The target is TolA protein from Desulfovibrionaceae; the sequence may cover only one domain of it.

Target sequence: MAQKTKAELEAEAKAKAEAEKKEKAELKAEAKAEAKAEFEAEAKAKVEAEAKAKAEAELETKEPEVEKMHKIIIPSSAEFDGKEDVFLNANGRRFQIQRDVEVEVPKIVINVLKDAVKTEQITDEAGRITGTRDVRRYPFQTLDD

Starting binder: SPKYVVYYDSPRFDKLDDLLRKYGYYNDPDVQHNASYFYYYAADVPEDEYEDYLKIFKRYLKEGDKEGFVEELKRLYRELKRRR

Computed backbone of the complex, before any changes:
Amino acid sequence: MAQKTKAELEAEAKAKAEAEKKEKAELKAEAKAEAKAEFEAEAKAKVEAEAKAKAEAELETKEPEVEKMHKIIIPSSAEFDGKEDVFLNANGRRFQIQRDVEVEVPKIVINVLKDAVKTEQITDEAGRITGTRDVRRYPFQTLDD
Amino acid sequence: SPKYVVYYDSPRFDKLDDLLRKYGYYNDPDVQHNASYFYYYAADVPEDEYEDYLKIFKRYLKEGDKEGFVEELKRLYRELKRRR
């Protein structure tokens, strides 16, 4: 192996120094980007927590004497889990609701049932997907008092 | 069997709820449906097993793979249902 010239050694040292500077800058930029992402995630979580707290506070100030209950029936269906009890979350209140019988639920549960949609594919006679539609996941009947 | 509406809760629900909020899926109807079934069937799962599930879910959520996350929720709660 031929020995390196003075110029080659200086060029290697300069290139090494530039590579180290670039690596350090990249690590700093990565750390800054990570800190920014963490800050933005925390800010988003704070906004969601404030919205939840406001909704809870509004619910508390509307705290009338008695929470109105509504009579409903959720029919079973032929789907895989369509005979199983209905499990749902209404603003942190979690319910297990029996099917095929009259039950009493607060309005917030009815709102969740109405908003619970699924997307079904529409197919033609050849089995090709021609579109989609939203259908209620838990069809239910309201009963007059 | 008696008519019922039953309120249920478990401290481990907070861990997954926090992940769903962090990645913006907490208010998604498909996610809420399948998470609610998972919560019920996973309530008694050993803690180390539950943490493994959270690790898998976090990977889907971090990648933005909502459909994969929902399918994994379904697979898991159906399997947990069979254990009962």
């Amino acid at each position: 192996m031929a020995q390196k010239t003075k110029a080659e050694l200086e060029a290697e040292a300069k290139a090494k120094a530039e590579a180290e500077k670039k690596e350090k800058a990249e690590l700093k930029a990565e750390a800054k980007a990570e800190a920014k992402a963490e800050f933005e995630a925390e800010a988003k979580a704070k906004v969601e927590a404030e919205a939840k707290a406001k909704a809870e506070a509004e619910l508390e100030t509307k705290e009338p004497e008695v929470e109105k209950m509504h009579k409903i029936i959720i029919p079973s269906s032929a789907e895989f889990d369509g005979k199983e009890d209905v499990f749902l979350n209404a603003n942190g209140r979690r319910f297990q609701i029996q099917r095929d019988v009259e039950v009493e639920v607060p309005k917030i549960v009815i709102n969740v049932l109405k908003d619970a949609v699924k997307t079904e594919q529409i197919t033609d006679e050849a089995g090709r997907i021609t579109g989609t539609r939203d259908v209620r996941r838990y069809p239910f009947q309201t009963l007059d008092d | 069997s008696p008519k019922y509406v039953v309120y249920y809760d478990s401290p481990r629900f907070d861990k997954l709820d926090d992940l769903l909020r962090k990645y913006g899926y907490y208010n998604d109807p498909d996610v809420q449906h399948n998470a609610s079934y998972f919560y019920y069937y996973a309530a008694d799962v050993p803690e180390d097993e539950y943490e493994d599930y959270l690790k898998i879910f976090k990977r889907y959520l971090k990648e933005g793979d909502k459909e994969g996350f929902v399918e994994e929720l379904k697979r898991l709660y159906r399997e947990l249902k069979r254990r009962r």

All structures and outcomes below were computed, by predicting each complex and judging its interface, and none was measured.

**Trial 1: position 8**

The first mutant carried one substitution in the starting design, which served as the reference: Y to W at position 8. It was a poorer predicted binder, so the reference stayed. Y8, in a loop after the first strand, had rested against target F87, R94, F95 and Q96, while its backbone hydrogen-bonded with the backbone of R94. The mutant's model gave no reliable placement, so W8's contacts cannot be read. The larger indole may have fitted poorly where the tyrosine ring had been.

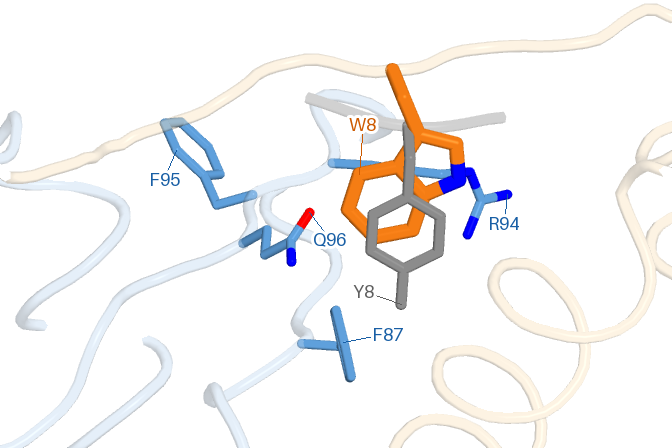
Y to W at position 8, with the old side chain in gray, the new one in orange and target residues F87, R94, F95 and Q96 in blue. These views use one predicted model apiece and draw its polar contacts as dashes; only those that persist from model to model count as bonds in the text.

**Trial 2: positions 9, 13 and 30**

This mutant combined D to I at position 9, F to L at position 13 and D to R at position 30. Together they were predicted to be very harmful, and the reference was kept. In the reference, D9 formed a salt bridge with target R94, F13 lay against the same arginine, and D30 formed a salt bridge with target R137. The mutant's pose was too uncertain to show replacement contacts. Putting a positive charge at position 30, facing R137, probably hurt, but the three effects cannot be separated.

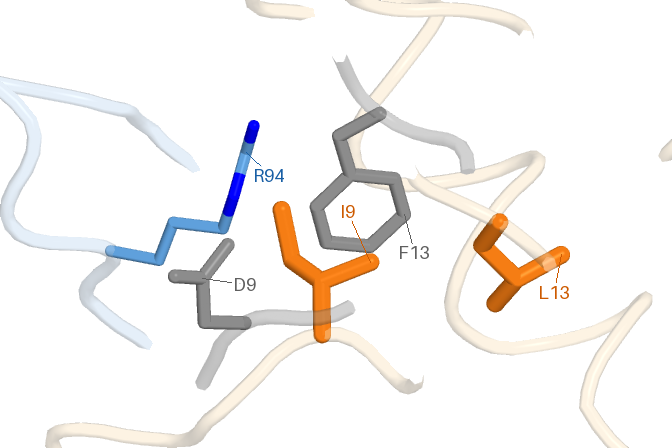
D to I at position 9 and F to L at position 13, near target residue R94.

**Trial 3: positions 6 and 39**

Here V became E at position 6, in the first strand, and Y became I at position 39, in the second helix. The pair was predicted to be helpful, and the mutant became the new reference. V6 had offered a backbone-to-backbone hydrogen bond with target Q96; E6 instead formed a salt bridge with target R93 and lay against F95. I39 settled against target R94, which Y39 had scarcely reached. Opposite charges at E6 and R93 plausibly contributed, though the two substitutions were not tested apart.

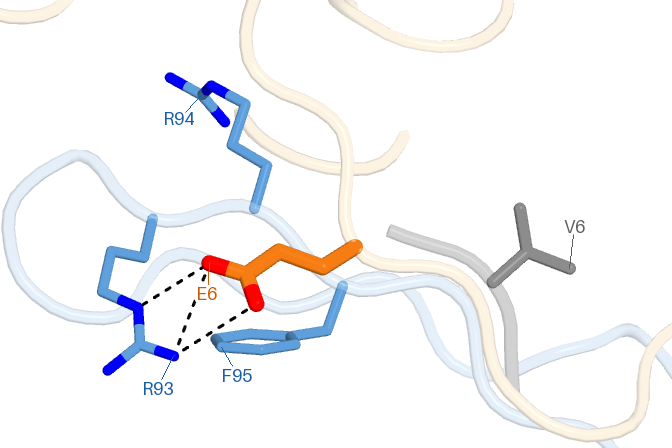
V to E at position 6, with the old binder laid onto the new pose and target residues R93, R94 and F95 shown.

**Trial 4: positions 17, 37 and 77**

The next mutant had D to A at position 17, Y to H at position 37 and Y to Q at position 77. It was a much poorer predicted binder and was dropped. D17 had formed a salt bridge with target R94, and Y37 had lain against F87 while its side chain hydrogen-bonded to the backbone of D85. Y77 had only grazed F80 and D81. No dependable pose emerged for the mutant. Alanine cannot replace the charge of D17, a likely cost, but the share of each substitution is unknown.

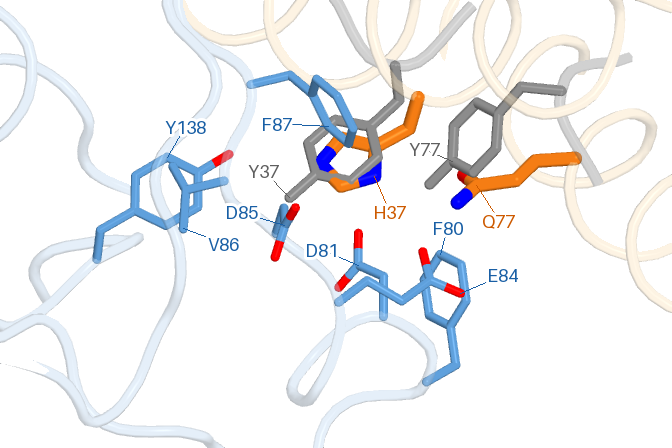
Y to H at position 37 and Y to Q at position 77, with target residues F80, D81, E84, D85, V86, F87 and Y138.

**Trial 5: positions 6, 32 and 62**

Three substitutions were joined: E to I at position 6, Q to L at position 32 and K to R at position 62. The mutant was a poorer predicted binder, so the reference remained. I6 regained the backbone pairing with target Q96 but lost the salt bridge with R93. L32 gave up Q32's hydrogen bond to target N89, and R62 did not keep K62's salt bridge with target E34. The binder also shifted in its pose. Replacing polar or charged partners with greasy side chains at 6 and 32 may explain part of the loss.

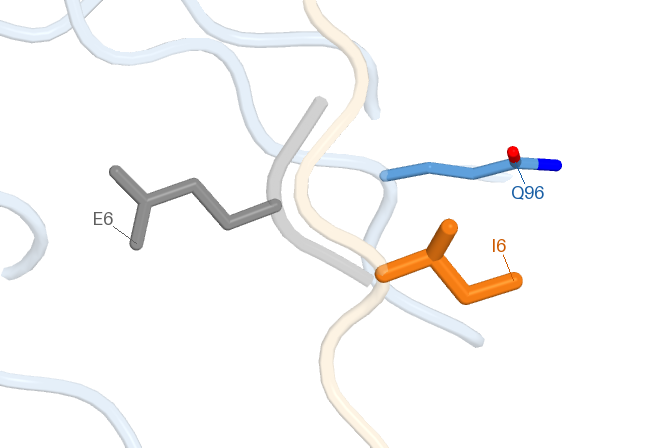
E to I at position 6, with the old binder laid onto the new pose and target residue Q96 shown.

**Trial 6: positions 6, 36 and 78**

This mutant carried E to D at position 6, S to F at position 36 and R to G at position 78. The combination was predicted to be very harmful, and none of it was carried forward. E6 had paired with target R93, S36 had sat against F87, and R78 had rested on F80. The new pose was not trustworthy. Aspartate keeps the negative charge but is shorter, so it may have reached R93 less well; bulky F36 and the missing side chain at 78 are equally possible causes.

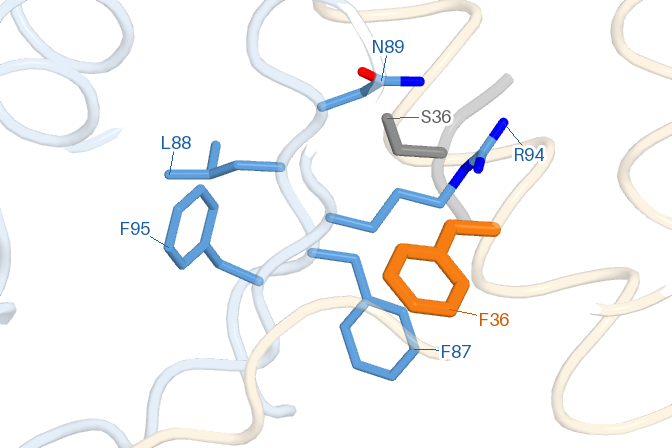
S to F at position 36, with target residues F87, L88, N89, R94 and F95.

**Trial 7: positions 7, 13 and 29**

Y became T at position 7, F became H at position 13 and P became K at position 29. This was a poorer predicted binder, and the reference held. T7 kept the backbone hydrogen bond with target R94 but lost Y7's packing against R94, F95 and Q96. H13 still touched R94, while K29 moved from A116 and V117 to D115. The lost aromatic surface at position 7 is a reasonable suspect, not a proven one.

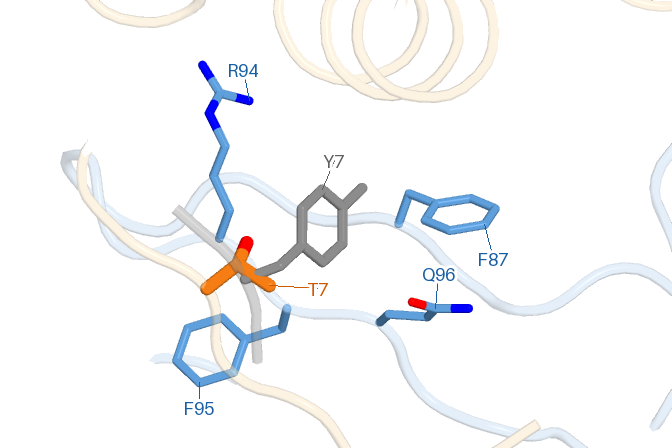
Y to T at position 7, with target residues F87, R94, F95 and Q96.

**Trial 8: positions 4, 5 and 44**

The substitutions were Y to F at position 4, V to Q at position 5 and D to N at position 44. Together they were predicted to be helpful, and all three entered the new reference. F4 covered target F95, V103, V105 and P106, and added I97. Q5 kept its backbone pairing with target Q96 and gained a further hydrogen bond to it. Position 44 had no steady contact before or after. Removing a hydroxyl from a mostly greasy patch fits the result, as does the polar match at Q5.

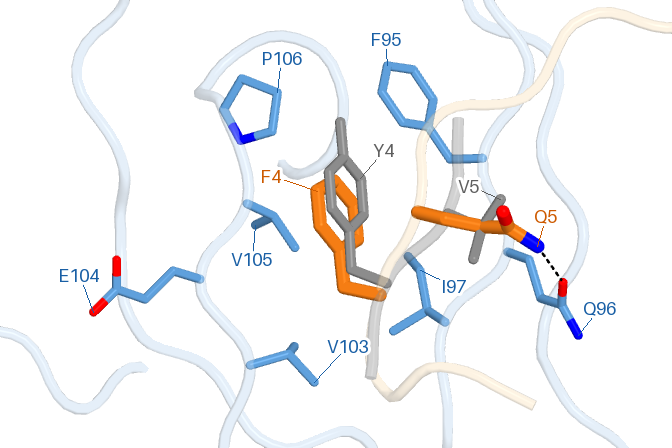
Y to F at position 4 and V to Q at position 5, with target residues F95, Q96, I97, V103, E104, V105 and P106.

**Trial 9: position 4**

A single substitution, F to R at position 4, was tested alone. It was predicted to be harmful, and F4 was retained. R4 made no steady target contact, whereas F4 had lain across F95, I97, V103, V105 and P106. Backbone hydrogen bonds from S1, P2 and K3 to target Q98 disappeared too. A charged side chain is likely a poor match for this hydrophobic patch.

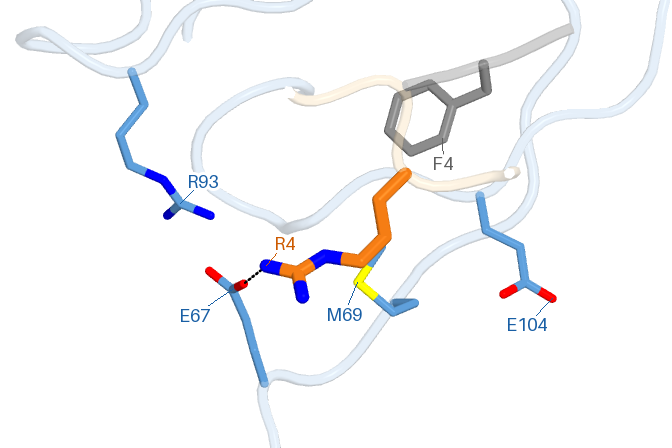
F to R at position 4, with the old binder laid onto the new pose and target residues E67, M69, R93 and E104 shown.

**Trial 10: positions 22, 39 and 77**

This mutant brought K to M at position 22, I to F at position 39 and Y to F at position 77. It was a poorer predicted binder, leaving the reference unchanged. M22 lay against target A41, and F39 still rested on target R94, as I39 had. F77, lacking tyrosine's hydroxyl, lost the hydrogen bond to target D81 and held no steady contact. That loss may have mattered, although the trial does not isolate it.

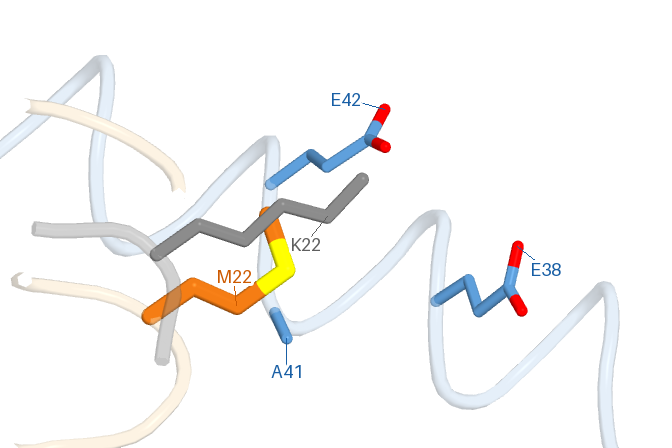
K to M at position 22, with target residues E38, A41 and E42.

**Trial 11: positions 6 and 39**

E to R at position 6 was paired with I to W at position 39. The mutant was predicted to be a poorer binder and was set aside. R6 lost the salt bridge with target R93 and hydrogen-bonded to Q96 instead. W39 remained against R94. Elsewhere, S1 and P2 lost their backbone hydrogen bonds to Q98. Placing positive charge near R93 was probably unfavorable, but W39 may also have contributed.

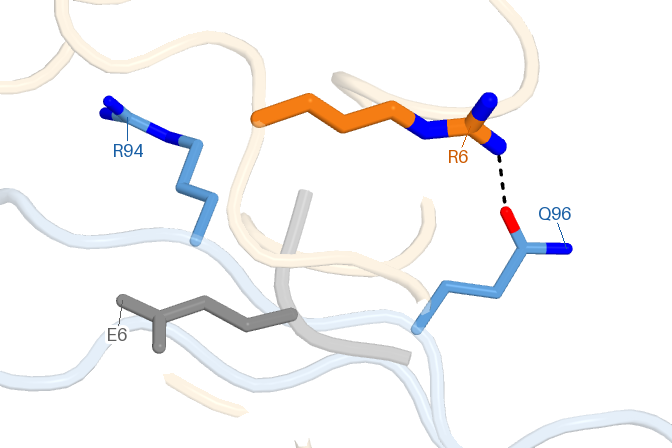
E to R at position 6, with the old binder laid onto the new pose and target residues R94 and Q96 shown.

**Trial 12: positions 6, 7 and 30**

Now E became P at position 6, Y became W at position 7 and D became S at position 30. The set was predicted to be very harmful, and the reference stood. At stake were E6's salt bridge with target R93, Y7's packing and backbone pairing along R94 to Q96, and D30's salt bridge with R137. The model offered no dependable new contacts. Neither proline nor serine carries the negative charge that was removed, a plausible part of the loss.

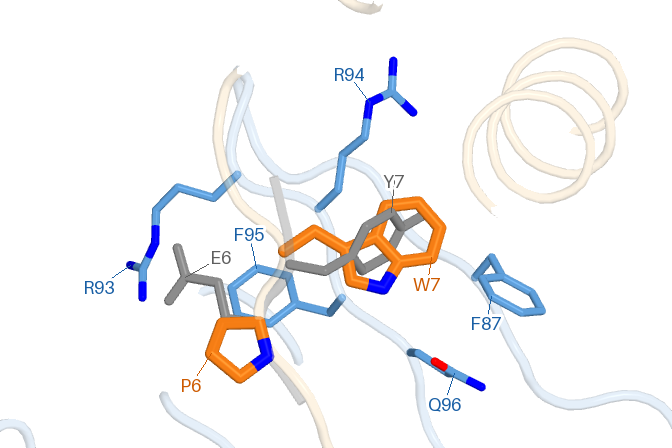
E to P at position 6 and Y to W at position 7, with target residues F87, R93, R94, F95 and Q96.

**Trial 13: position 29**

One substitution was made, P to D at position 29, at the second helix. It was predicted to be helpful on its own, and D29 joined the reference. P29 had only brushed target D115 and V117. D29 lay against A116 and V117, hydrogen-bonded through its side chain to the backbone of V117, and formed a salt bridge with R137. The new negative charge facing an arginine is the simplest explanation.

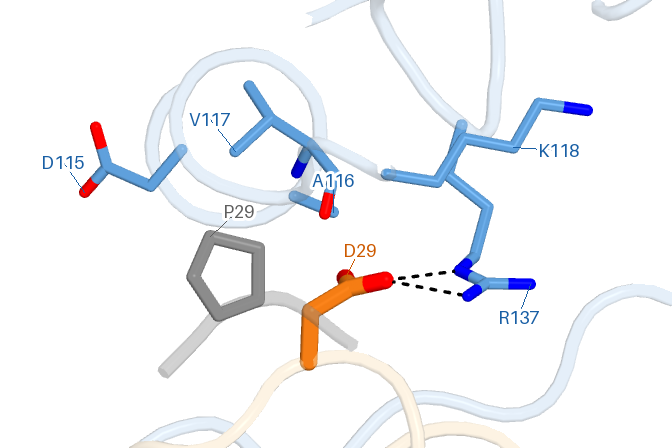
P to D at position 29, with target residues D115, A116, V117, K118 and R137.

**Trial 14: positions 47, 74 and 77**

The mutant combined E to D at position 47, K to L at position 74 and Y to W at position 77. It was a better predicted binder and became the reference. Position 47 touched nothing steadily in either design, and L74 only skimmed target D81. W77 gave up Y77's hydrogen bond to D81 but lay against both D81 and E84. Its broader aromatic surface may have compensated, though credit cannot be assigned to it alone.

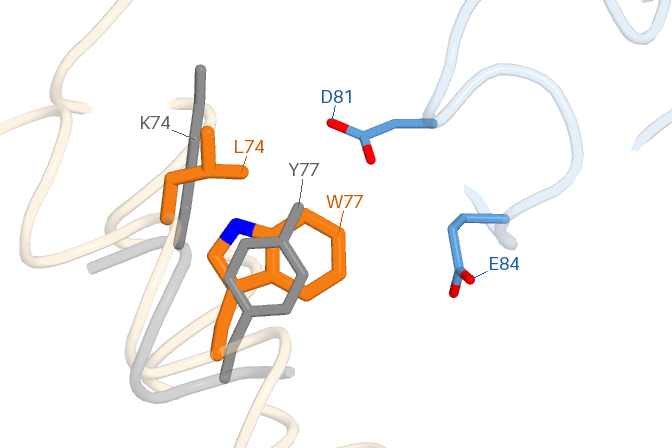
Y to W at position 77 and K to L at position 74, with target residues D81 and E84.

**Trial 15: positions 3, 26 and 37**

K to R at position 3 came with Y to Q at position 26 and Y to L at position 37. This was a much poorer predicted binder, and the reference was kept. R3 preserved the backbone pairing with target Q98 but no longer touched V101. Q26 lost the hydrogen bond to N89. L37 lost contact with E84 and F87, plus the hydrogen bond to the backbone of D85. The pose moved, and D29 lost contacts as well. Leucine lacks tyrosine's ring and hydroxyl, so position 37 is a likely contributor.

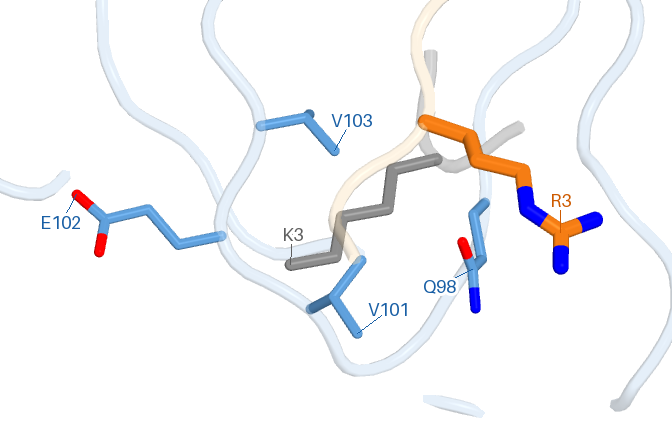
K to R at position 3, with target residues Q98, V101, E102 and V103.

**Trial 16: positions 6, 26 and 36**

The substitutions were E to V at position 6, Y to H at position 26 and S to Y at position 36. They were together predicted to be very harmful, so none was adopted. E6 had paired with target R93, Y26 had hydrogen-bonded to N89, and S36 had sat against F87. No reliable pose replaced them. Uncharged V6 could not keep the salt bridge, but the bulk of Y36 or the change at 26 may matter as much.

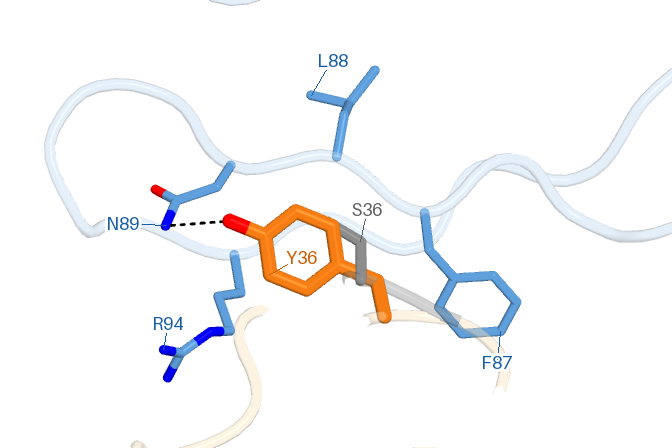
S to Y at position 36, with target residues F87, L88, N89 and R94.

**Trial 17: positions 4, 26 and 30**

F returned to Y at position 4, while Y became K at position 26 and D became G at position 30. The result was a much poorer predicted binder, and the reference survived. F4's hydrophobic contacts, Y26's hydrogen bond to target N89 and D30's salt bridge with R137 were all put at risk, and the new pose was unreliable. Glycine has no charge to offer R137, a probable cost that cannot be separated from the others.

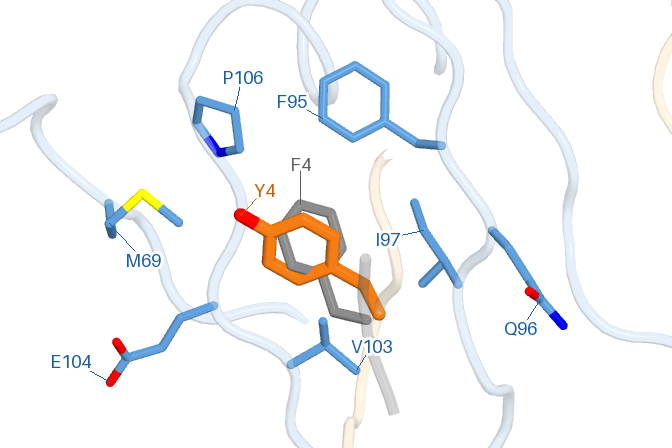
F to Y at position 4, with target residues M69, F95, Q96, I97, V103, E104 and P106.

**Trial 18: positions 4 and 29**

This mutant had F to H at position 4 and D to H at position 29. It was predicted to be far poorer, and both original residues stayed. H4 still touched F95, I97 and V105 and hydrogen-bonded to the backbone of target E104, but lost V103 and P106. H29 exchanged D29's hydrogen bond to the backbone of V117 for one to the backbone of D115. Backbone hydrogen bonds from S1 and P2 vanished. A more polar ring at 4 and a lost acid at 29 both fit the decline.

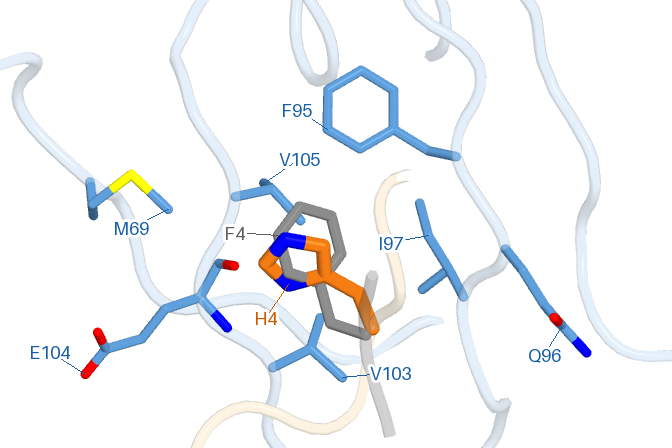
F to H at position 4, with target residues M69, F95, Q96, I97, V103, E104 and V105.

**Trial 19: positions 9 and 36**

D became P at position 9 and S became N at position 36. The pair was predicted to be helpful, and both substitutions were accepted. P9 rested against target R94, where D9 had lately made no steady contact. N36 stayed against F87 and added side-chain hydrogen bonds to the backbone of F87 and to R94. The amide's hydrogen-bonding ability is a sensible explanation, but P9 may share the credit.

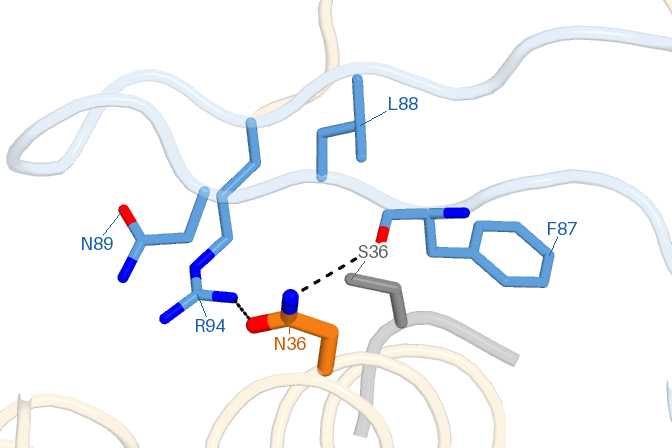
S to N at position 36, with target residues F87, L88, N89 and R94.

The mutant from trial 19 was the best overall, and a far better predicted binder than the starting design.

Final binder: SPKFQEYYPSPRFDKLDDLLRKYGYYNDDDVQHNANYFIYYAANVPDDEYEDYLKIFKRYLKEGDKEGFVEELLRLWRELKRRR

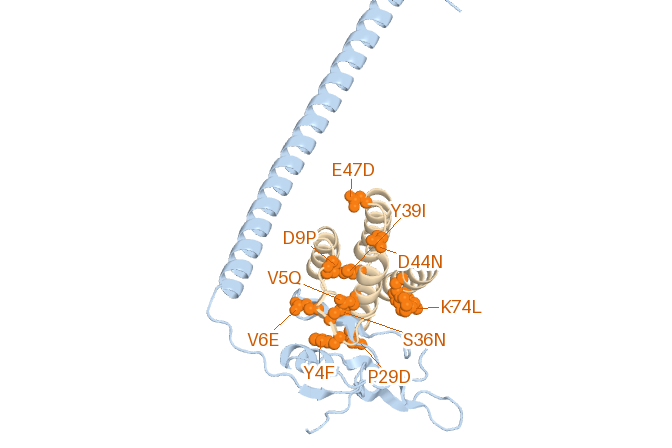
The whole final complex, with the target in pale blue, the binder in pale orange and the side chains that differ from the start as orange spheres.

**What this target wants from a binder**

The predictions favor a first strand that pairs with the target's strand around R94 to Q98 and suits its side chains to each neighbor. Position 4 wants a hydrophobic aromatic, F, over F95, I97, V103, V105 and P106; arginine was harmful there by itself, and histidine and tyrosine appeared only in failing combinations. Position 5 can use a polar Q beside Q96. Position 6 favors E, facing R93; D, I, V, P and R all came in poorer mutants, though always with other substitutions. Position 7 appears to need Y, and at position 8 Y was preferred to W in a direct test.

On the second helix, acids suit the neighborhood of R137. D29 has the clearest support, having helped alone, while every loss of D30 came in a damaging group. Position 36 favors a small polar N over bulky F or Y, and position 37 favors Y, which combines ring contact with a hydrogen bond; both lessons rest on grouped substitutions. I at position 39 looks preferable to F or W, with the same caution, since all three touched R94. Y26 is best left in place for its hydrogen bond to N89.

At the edge formed by D81 and E84, W77 was favored in combination, and K81 supplies a salt bridge with E84. The main things to avoid are positive charge facing R93 or R137, charge in the hydrophobic patch under position 4, and loss of the acids that meet the target's arginines.